# Reading a lysine-rich face: a nanobody against RusA

How does a protein hold on to a surface that is greasy in one spot and positively charged in the next? That is the problem here. The target is the crossover junction endodeoxyribonuclease RusA from Moraxellaceae, an enzyme that cuts four-way DNA junctions. At our site, helices present small nonpolar side chains, Ala47, Val48, Ala51 and Ala93, with lysines 40, 44, 52 and 92 set among them. Loops add Trp27, Tyr58 and Tyr94. A binder has to fill the shallow greasy patches and also answer the positive charge.

Please keep one thing in mind: the structures and the binding verdicts are all computed, and no experiment stands behind them.

The target sequence: MSEKLIFSEVLPFPPSVNKYWRMGKTWDGKRVTHLSSEAKTFTKEVAVIVAKKAGTTYSAKRLKGEFILHPKTKTKIDIDNRLKGLLDAMQKAYLYADDEQFDEITIRRGSVIKGGSVEVRIWEI

The binder is a nanobody, with residues counted straight along the chain shown rather than by an antibody scheme.

The starting nanobody: EVQLVESGGGVVQPGGSLRLSCVASRIDYRLDLMAWYRQTPGNQRDWLATILDDGSSTYADSVKGRFTVSRDNAKNTVYLQMNSLRPEDTALYYCRDYIDGYWGQGTLVTVSS

Modelled complex:
Amino acid sequence: MSEKLIFSEVLPFPPSVNKYWRMGKTWDGKRVTHLSSEAKTFTKEVAVIVAKKAGTTYSAKRLKGEFILHPKTKTKIDIDNRLKGLLDAMQKAYLYADDEQFDEITIRRGSVIKGGSVEVRIWEI
Amino acid sequence: EVQLVESGGGVVQPGGSLRLSCVASRIDYRLDLMAWYRQTPGNQRDWLATILDDGSSTYADSVKGRFTVSRDNAKNTVYLQMNSLRPEDTALYYCRDYIDGYWGQGTLVTVSS
Repeated sequence: MSEKLIFSEVLPFPPSVNKYWRMGKTWDGKRVTHLSSEAKTFTKEVAVIVAKKAGTTYSAKRLKGEFILHPKTKTKIDIDNRLKGLLDAMQKAYLYADDEQFDEITIRRGSVIKGGSVEVRIWEI
Repeated sequence: EVQLVESGGGVVQPGGSLRLSCVASRIDYRLDLMAWYRQTPGNQRDWLATILDDGSSTYADSVKGRFTVSRDNAKNTVYLQMNSLRPEDTALYYCRDYIDGYWGQGTLVTVSS
């Protein structure tokens, strides 16, 4: 019934899911997935913003998310390609424990902004 | 795979002090953006403090002025100095790696009344 806004920030433009994770092997040969260089940079930027702005914001409840992607240029992008990396970075920043907590997600294309960005709003529901 | 390891917990009297440490299980894993949390039974983990790679820090209101997070990059270690401890600080204390999402096992702090 009533939704509680728990996070509202502008974040850097998320990397594409196609460039987010890399396959590798541990020293003992075990196959692993790890963050790409681009994804590590993004993850750190998100975590810094969360630490400075939201500090104490965490929810274990069901969530609703609204994300407005502002592309860097007029070049065509697939907006859904940016979602998984965004959700992963916010999870690592511990806004929530698991992206399975989202029951509703809206992602929209916004205007072109120099450098790109994403407007993020998250509610408990 | 990396495991974070907290240490330094124990039993102290109210008004006492403890210093917690957090290290990575692998010598080649550099600690970067780190935070401290604590948890009491039946409750969610509460954020306490975050330390950025430049050494700047932020704190929950409940611990400001009493707790200090710091790092020693030569030892690849993050610390939580806890002063003026109160019974409500009794909890399991965790460090968190924000880059790769690792947690430690926790170190228990008991402040006896």

In the starting model, binder Asp32 (CDR1) and Asp53 (CDR2) form salt bridges with target Lys44. Leu33 (CDR1) packs against Ala47 and Val48, and Tyr98 (CDR3) covers Ala47 and Ala93. Arg96, also in CDR3, hydrogen-bonds to the backbone of Gln91 and Lys92. This is our first incumbent. Each design below is compared with the incumbent of its moment.

## Y98L

The first design carries Y98L, in CDR3, and its predicted affinity is far lower. Tyr98 packs on target Ala47 and Ala93; Leu98 only grazes Thr43, Ala47 and Lys92. The Asp32 salt bridge to Lys44 disappears too. A likely reason is that leucine lacks the broad aromatic ring that covers the alanines. The incumbent stays.

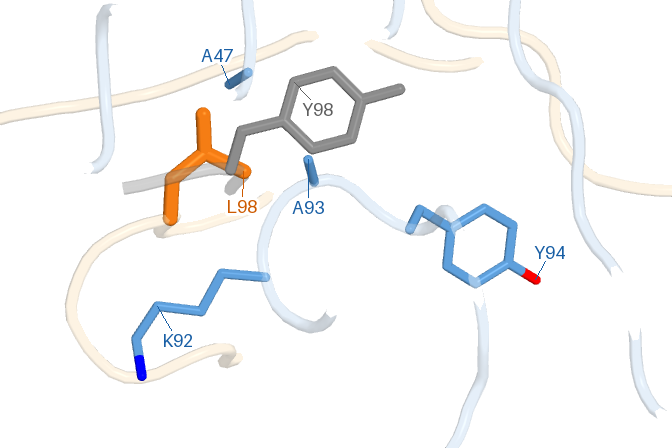
Close-up of Y98L: old side chain gray, new one orange, and target Ala47, Lys92, Ala93 and Tyr94 blue. Here and below, any dashes link polar atoms that lie close in one sampled model; the discussion ignores those that don't recur across predictions.

## Y98K

At the same position, Y98K is predicted to weaken binding greatly. Tyrosine's packing on the two alanines has no dependable replacement, because the model does not settle on a placement for Lys98. A positive charge probably suits this spot badly, with target Lys92 close by. The starting design remains the incumbent.

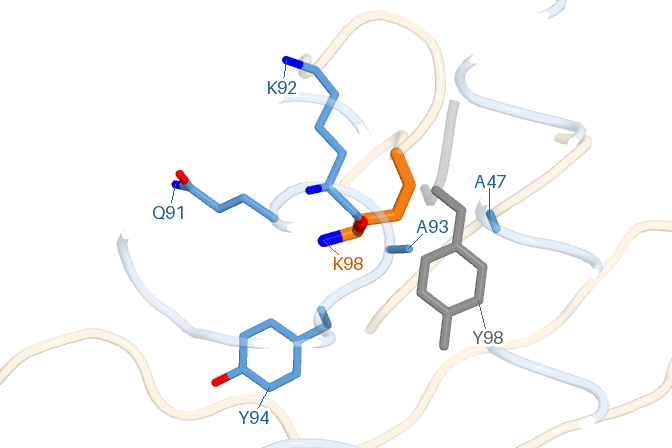
Close-up of Y98K with target Ala47, Gln91, Lys92, Ala93 and Tyr94.

## G101I

Now a mutation near the end of CDR3: G101I leaves predicted affinity about where it was. Gly101 hardly meets Lys92, whereas Ile101 packs on Gln91 and Lys92. Elsewhere, Asp32 gains a salt bridge to Lys40, but Leu33 loses Val48, Tyr98 loses Ala93 and Ile99 loses Lys44. The gains and losses may simply cancel. The mutation is not carried forward.

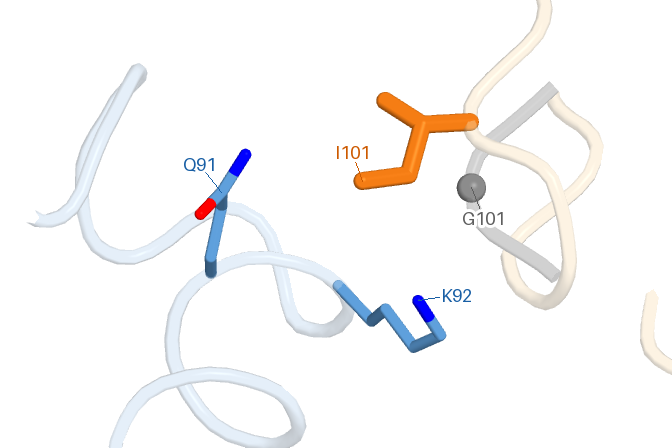
Close-up of G101I with target Gln91 and Lys92.

## L33I + Y98R

Two mutations arrive together, L33I in CDR1 and Y98R in CDR3, and the pair is a far poorer predicted binder. In the incumbent, Leu33 packs on Ala47 and Val48, and Tyr98 on Ala47 and Ala93. Neither new side chain has a trustworthy modelled position. Arginine brings positive charge towards a lysine-rich surface, which may hurt, but this design cannot divide the blame. The incumbent is unchanged.

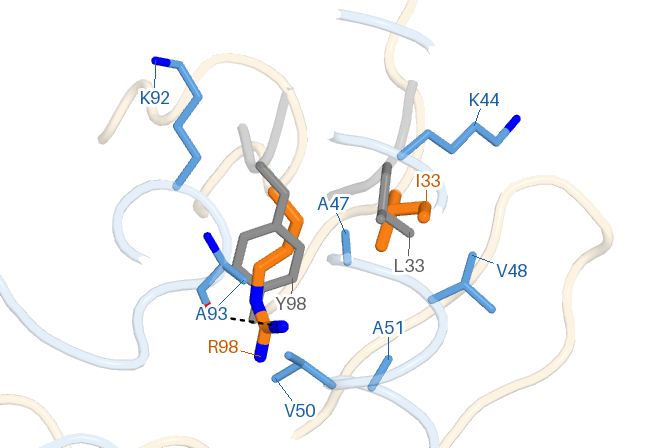
Close-up of Y98R and L33I with target Lys44, Ala47, Val48, Val50, Ala51, Lys92 and Ala93.

## L33Q

L33Q, alone in CDR1, is predicted to diminish binding severely. Leu33 rests on the nonpolar pair Ala47 and Val48, and the model gives no reliable placement for Gln33. Glutamine's polar amide is plausibly a poor match for that greasy patch. Leucine stays at 33.

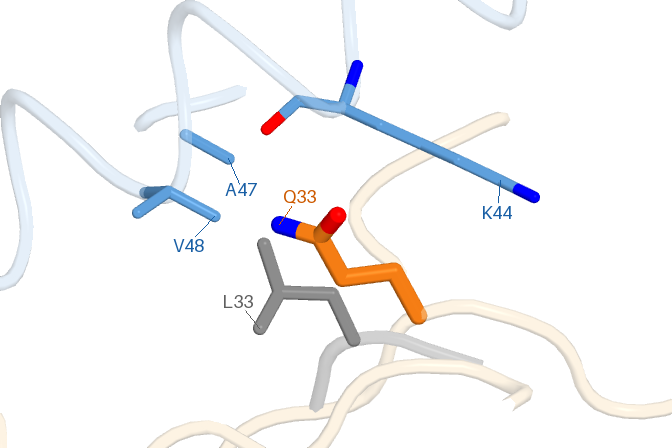
Close-up of L33Q with target Lys44, Ala47 and Val48.

## R96P

With R96P, in CDR3, predicted affinity drops by a wide margin. Arg96 uses its side chain to hydrogen-bond to the backbone of Gln91 and Lys92, and it also packs on Tyr94. Proline's side chain cannot form hydrogen bonds, which probably contributes, although the model is unsure where Pro96 goes. Arginine is kept.

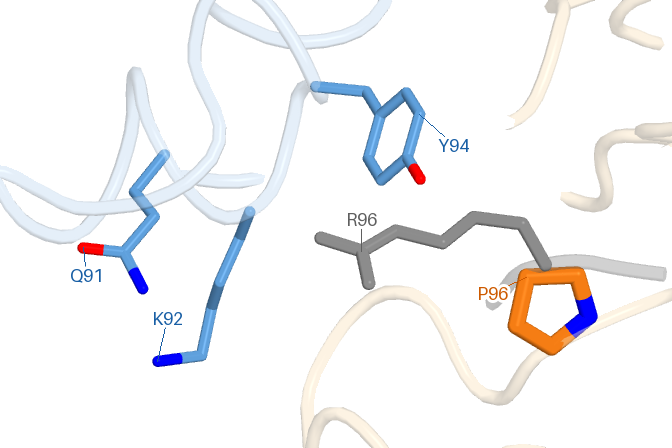
Close-up of R96P with target Gln91, Lys92 and Tyr94.

## Y98V

Back to position 98, where Y98V is a poorer predicted binder, by a clear margin. Val98 just brushes Ala47 and Lys92, and the packing on Ala93 is gone. Ile99 picks up Thr43, while Leu33 loses Val48 and framework Trp47 loses Gly55. Valine is probably too small to cover what tyrosine covers. Tyr98 remains.

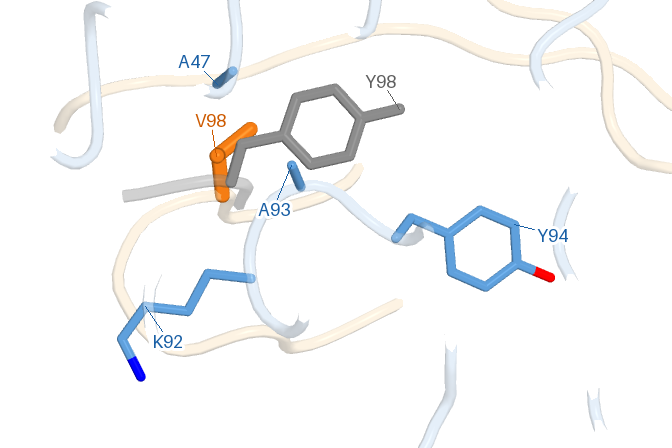
Close-up of Y98V with target Ala47, Lys92, Ala93 and Tyr94.

## T58M

In CDR2, T58M is predicted to strengthen binding, and it becomes the new incumbent. Thr58 makes only slight contact with target Ala51. Met58 packs on Val48, Ala51 and Lys52. Methionine's longer, nonpolar side chain is a sensible fit for this stretch of helix, including the carbon chain of the lysine. From here on, every design carries Met58.

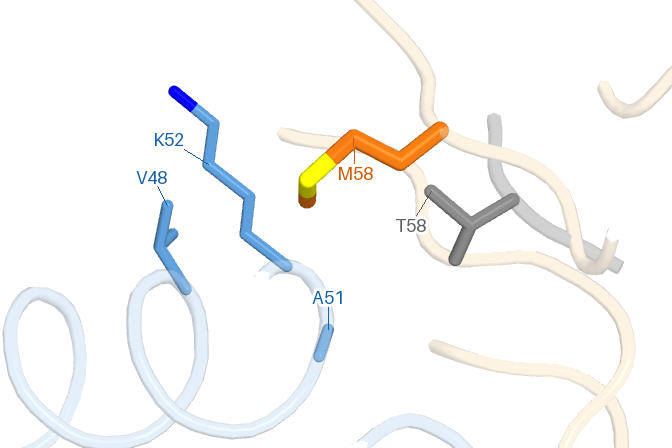
Close-up of T58M with target Val48, Ala51 and Lys52.

## L33D + R96E

Next, L33D in CDR1 joins R96E in CDR3, and predicted affinity falls steeply. In the current incumbent, Leu33 packs on Lys44, while Arg96 holds the backbone of Gln91 and Lys92 and packs on Tyr94. Both replacements are acidic, and neither is placed with confidence. Negative charge near lysines is evidently not enough by itself, though we cannot say which mutation costs more. The Met58 design stands.

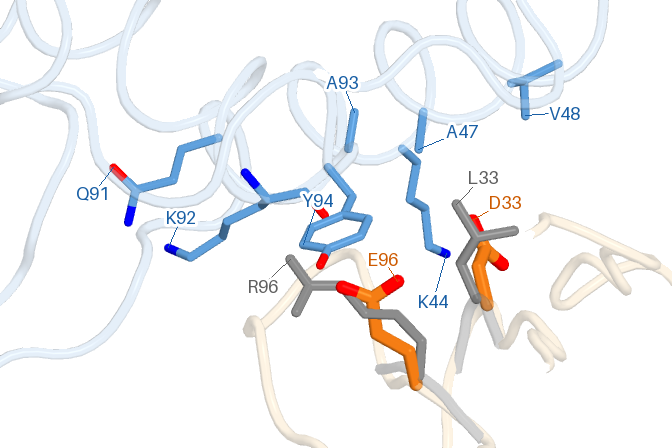
Close-up of R96E and L33D, laid onto the earlier design's pose, with target Lys44, Ala47, Val48, Gln91, Lys92, Ala93 and Tyr94.

## L33A

Position 33 again, this time L33A: predicted affinity is higher, and the mutation is carried forward. Ala33 still packs on Lys44, as leucine did. What changes lies in the framework, where the Gln44 side chain now hydrogen-bonds to the backbone of target Thr56 and Asp46 packs on the same residue. Perhaps the smaller side chain gives the nanobody room to settle. The incumbent now holds Met58 and Ala33.

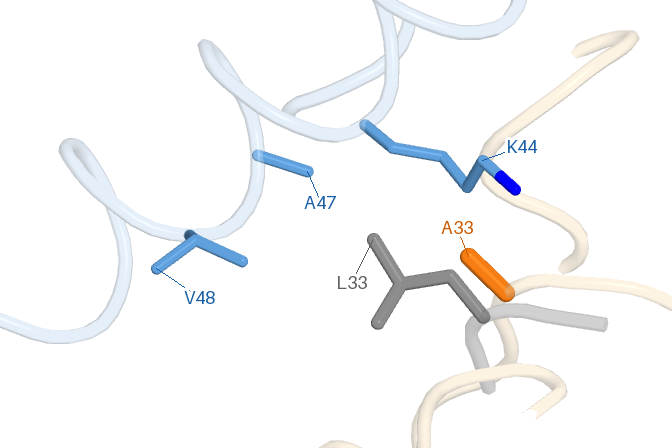
Close-up of L33A with target Lys44, Ala47 and Val48.

## D28G

D28G, in CDR1, makes essentially no difference to predicted affinity. Yet there is a contact to lose: Asp28's side chain hydrogen-bonds to the backbone of target Trp27 and packs on that residue, while Gly28 has no lasting contact. That interaction seems to carry little predicted weight here. Asp28 stays.

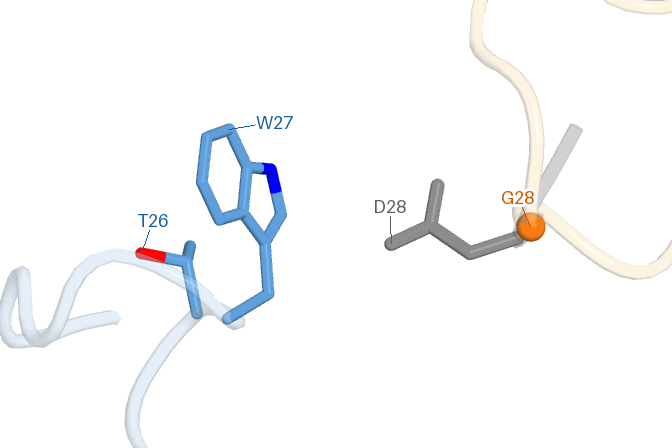
Close-up of D28G with target Thr26 and Trp27.

## D32E + R96H

Here D32E in CDR1 comes with R96H in CDR3, and together they are predicted to boost binding. Asp32 bridges Lys44 alone; Glu32 bridges both Lys40 and Lys44. His96 keeps a side-chain hydrogen bond to the backbone of Lys92 but gives up Gln91 and Tyr94. Glutamate's extra length may help it serve two lysines, but the credit belongs to the pair. Both mutations join Met58 and Ala33 in the new incumbent.

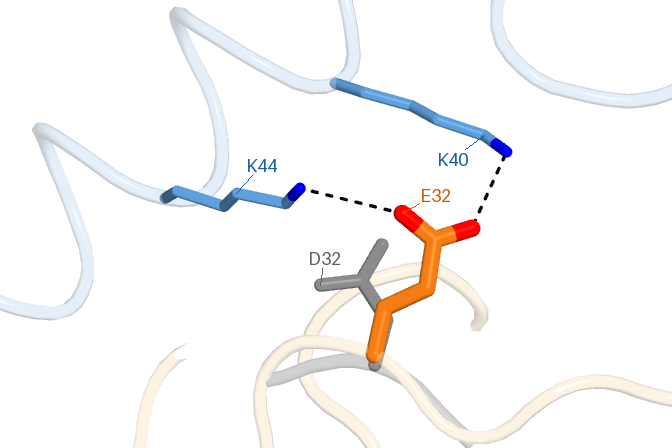
Close-up of D32E with target Lys40 and Lys44.

## I99W + D100W

Two neighbours in CDR3 change at once, I99W and D100W, and the result is a much poorer predicted binder. Ile99 packs on Lys40 and Lys44, and its backbone hydrogen-bonds to Lys92. Trp99 packs more widely, on Leu35, Lys40, Thr43 and Lys44, but that backbone bond is gone. Trp100, replacing an aspartate that scarcely meets Lys92, reaches Trp21, Thr33 and His34. Meanwhile Arg26, Asp28 and Glu32 lose packing contacts. Two such bulky side chains may disturb the rest of the interface. Neither is kept.

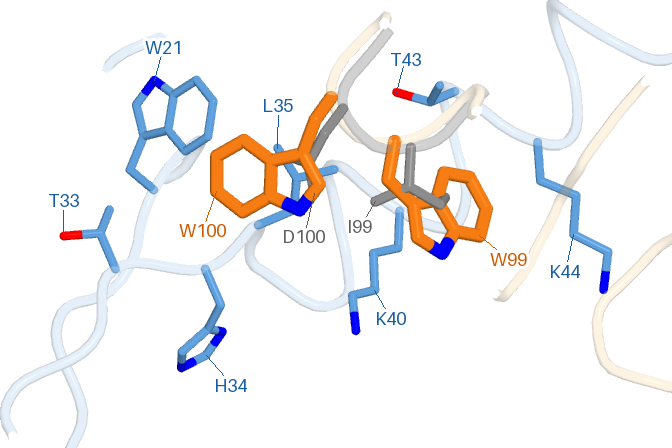
Close-up of I99W and D100W with target Trp21, Thr33, His34, Leu35, Lys40, Thr43 and Lys44.

## Y98R, by itself

We have met Y98R beside L33I; now it stands alone on the current incumbent, and it is predicted to weaken binding drastically. Once more Tyr98's packing on Ala47 and Ala93 is given up, and Arg98 has no dependable position. So arginine is damaging in the predictions without any help from Ile33, as fits a positive charge on a basic surface. Tyr98 is retained.

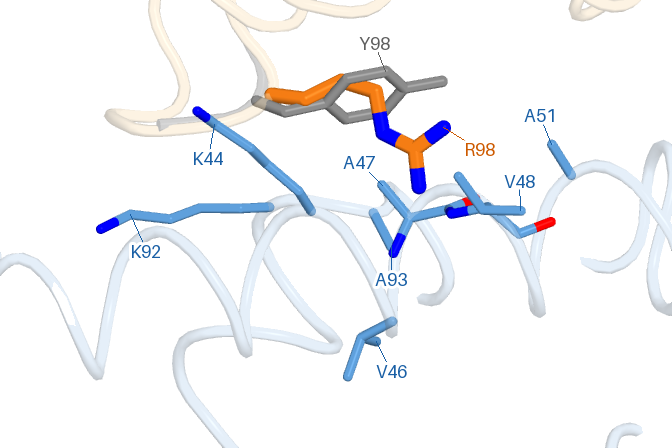
Close-up of Y98R, laid onto the earlier design's pose, with target Lys44, Val46, Ala47, Val48, Ala51, Lys92 and Ala93.

## H96R + Y98F

H96R restores the original arginine while Y98F alters its CDR3 neighbour, and predicted affinity is lower. Arg96 recovers its bonds to the backbone of Gln91 and Lys92 and its packing on Tyr94. Phe98, still aromatic, packs on Ala47 and Ala93 just as tyrosine does. The visible losses are elsewhere: Arg26 leaves Thr26, and framework Arg45 leaves Tyr94. These contacts do not tell us which mutation is responsible. His96 and Tyr98 stay.

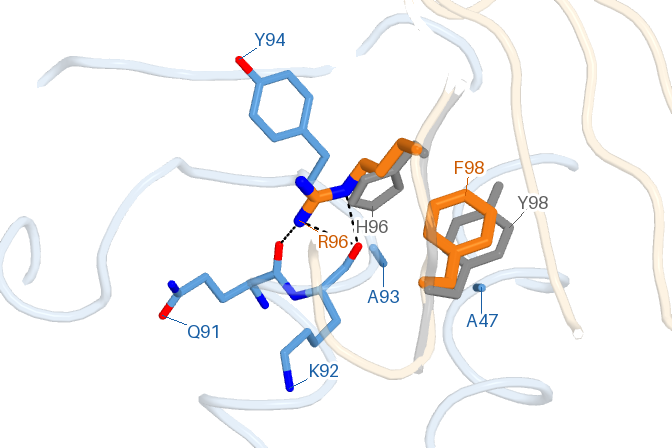
Close-up of Y98F and H96R with target Ala47, Gln91, Lys92, Ala93 and Tyr94.

## E32A + L52F

E32A in CDR1 and L52F in CDR2 make a far poorer predicted binder. Glu32 bridges Lys40 and Lys44; Ala32 has no steady contact with the target. Phe52, by contrast, packs on Lys44 as well as Val48, where Leu52 packs on Val48 only. Losing the negative charge opposite two lysines is the likelier cause, but phenylalanine is not cleared. The incumbent holds.

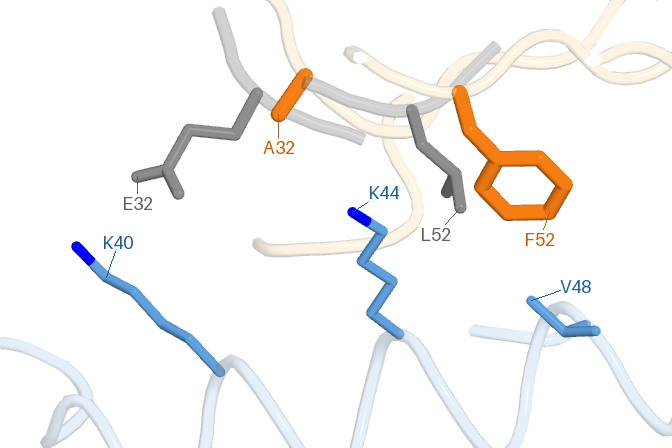
Close-up of L52F and E32A with target Lys40, Lys44 and Val48.

## L52Y

L52Y, on its own in CDR2, is predicted to diminish binding. On paper it looks richer: Tyr52 packs on Lys44 and Val48, its side chain hydrogen-bonds to the backbone of both, and Ile99 gains Leu35. The contacts do not explain the drop. Leu52 is kept.

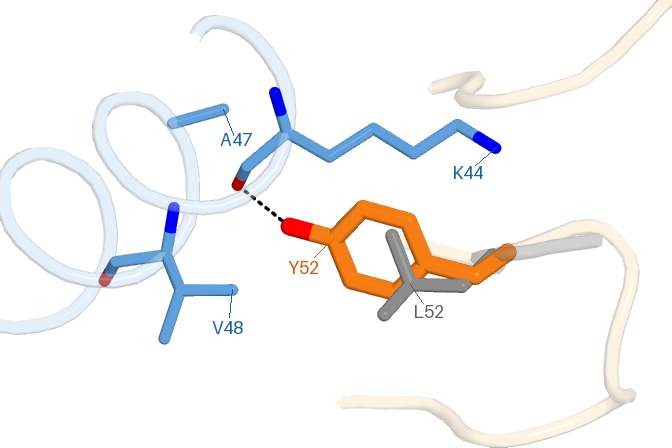
Close-up of L52Y with target Lys44, Ala47 and Val48.

## E32P + M58W

E32P in CDR1 and M58W in CDR2 together bring predicted affinity down sharply. Trp58 packs on Val48 and Lys52, the same residues Met58 holds in this incumbent. Pro32 barely meets Lys44, and both salt bridges are lost, along with contacts from Arg26, Asp28 and Ala33. The missing charge is a reasonable suspect, though the tryptophan is not tested apart from it. Neither mutation is adopted.

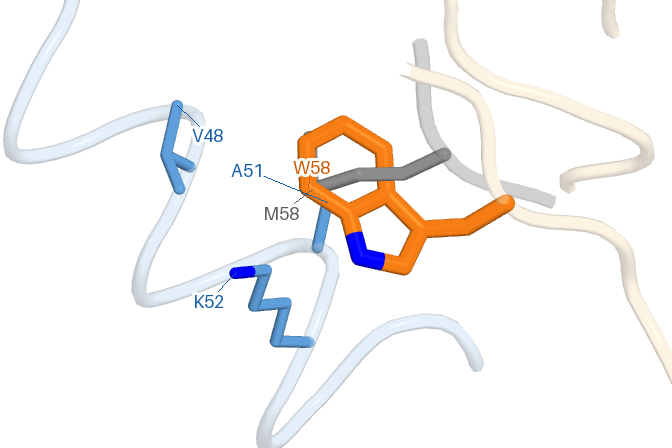
Close-up of M58W with target Val48, Ala51 and Lys52.

## Y29V + D100Y

With Y29V in CDR1 and D100Y in CDR3, we have a poorer predicted binder. Residue 29 has no steady target contact before or after. Asp100 lightly touches Lys92, while Tyr100 packs on Leu35. Framework Arg45 gains a hydrogen bond from its backbone to Tyr94, and Leu52 gains Lys44, but Arg26, Asp28 and Glu32 lose packing contacts. Tyrosine's bulk may be what unsettles them, though the pair is not separated. The incumbent is unchanged.

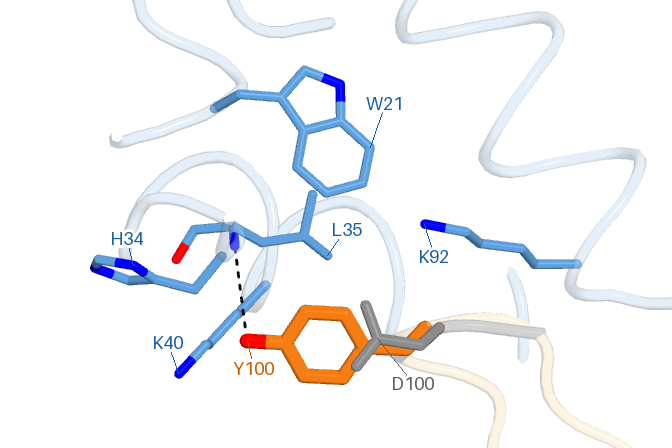
Close-up of D100Y with target Trp21, His34, Leu35, Lys40 and Lys92.

## The design that stands

The best design overall is therefore the start plus T58M + L33A + D32E + R96H, and its predicted affinity is far higher than the starting nanobody's.

The final nanobody: EVQLVESGGGVVQPGGSLRLSCVASRIDYRLEAMAWYRQTPGNQRDWLATILDDGSSMYADSVKGRFTVSRDNAKNTVYLQMNSLRPEDTALYYCHDYIDGYWGQGTLVTVSS

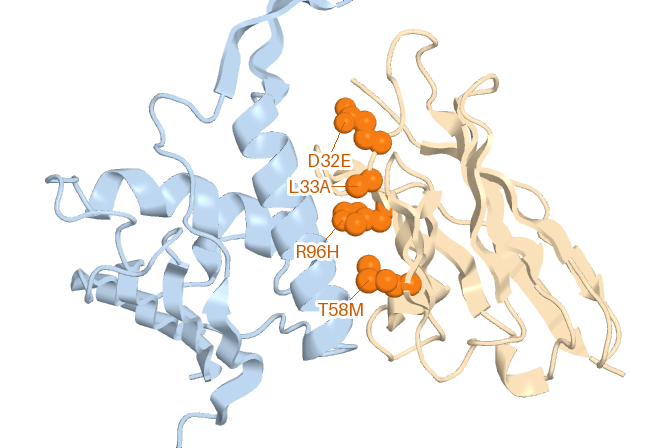
The whole final complex, target pale blue and binder pale orange, with the side chains that differ from the start as orange spheres.

## What this target wants from a binder

The predictions favor a binder that answers the lysines with acid and covers the alanines with an aromatic ring. At position 32, glutamate bridges Lys40 and Lys44, and both designs that remove it fall far, though each carries a second mutation. Asp53 also bridges Lys44 and is never varied, so its importance is untested.

Position 98 is the clearest lesson. Tyrosine packs on Ala47 and Ala93; leucine, valine, lysine and arginine are all predicted to be worse. Phenylalanine keeps the packing but appears only alongside H96R, so its own effect is open.

Position 33 favors a small side chain, alanine, over leucine, and glutamine is to be avoided. Isoleucine and aspartate appear only in failing pairs. Position 58 favors methionine, a long nonpolar side chain along Val48 and Lys52; tryptophan is unresolved. At position 52, leucine is preferred to tyrosine, for reasons the contacts do not show.

At position 96, a side chain that can hydrogen-bond to the backbone of Lys92 looks useful. Proline is a poor choice, and histidine is part of the best design, but its gain is shared with Glu32. Large aromatics at 99 and 100 are best treated with caution, since they appear only in pairs that do worse.

Finally, more contact does not guarantee a better prediction. Tyr52 adds contacts and loses ground, while Gly28 drops a hydrogen bond at no visible cost. On this surface, the predictions reward the right kind of side chain in the right place over sheer contact.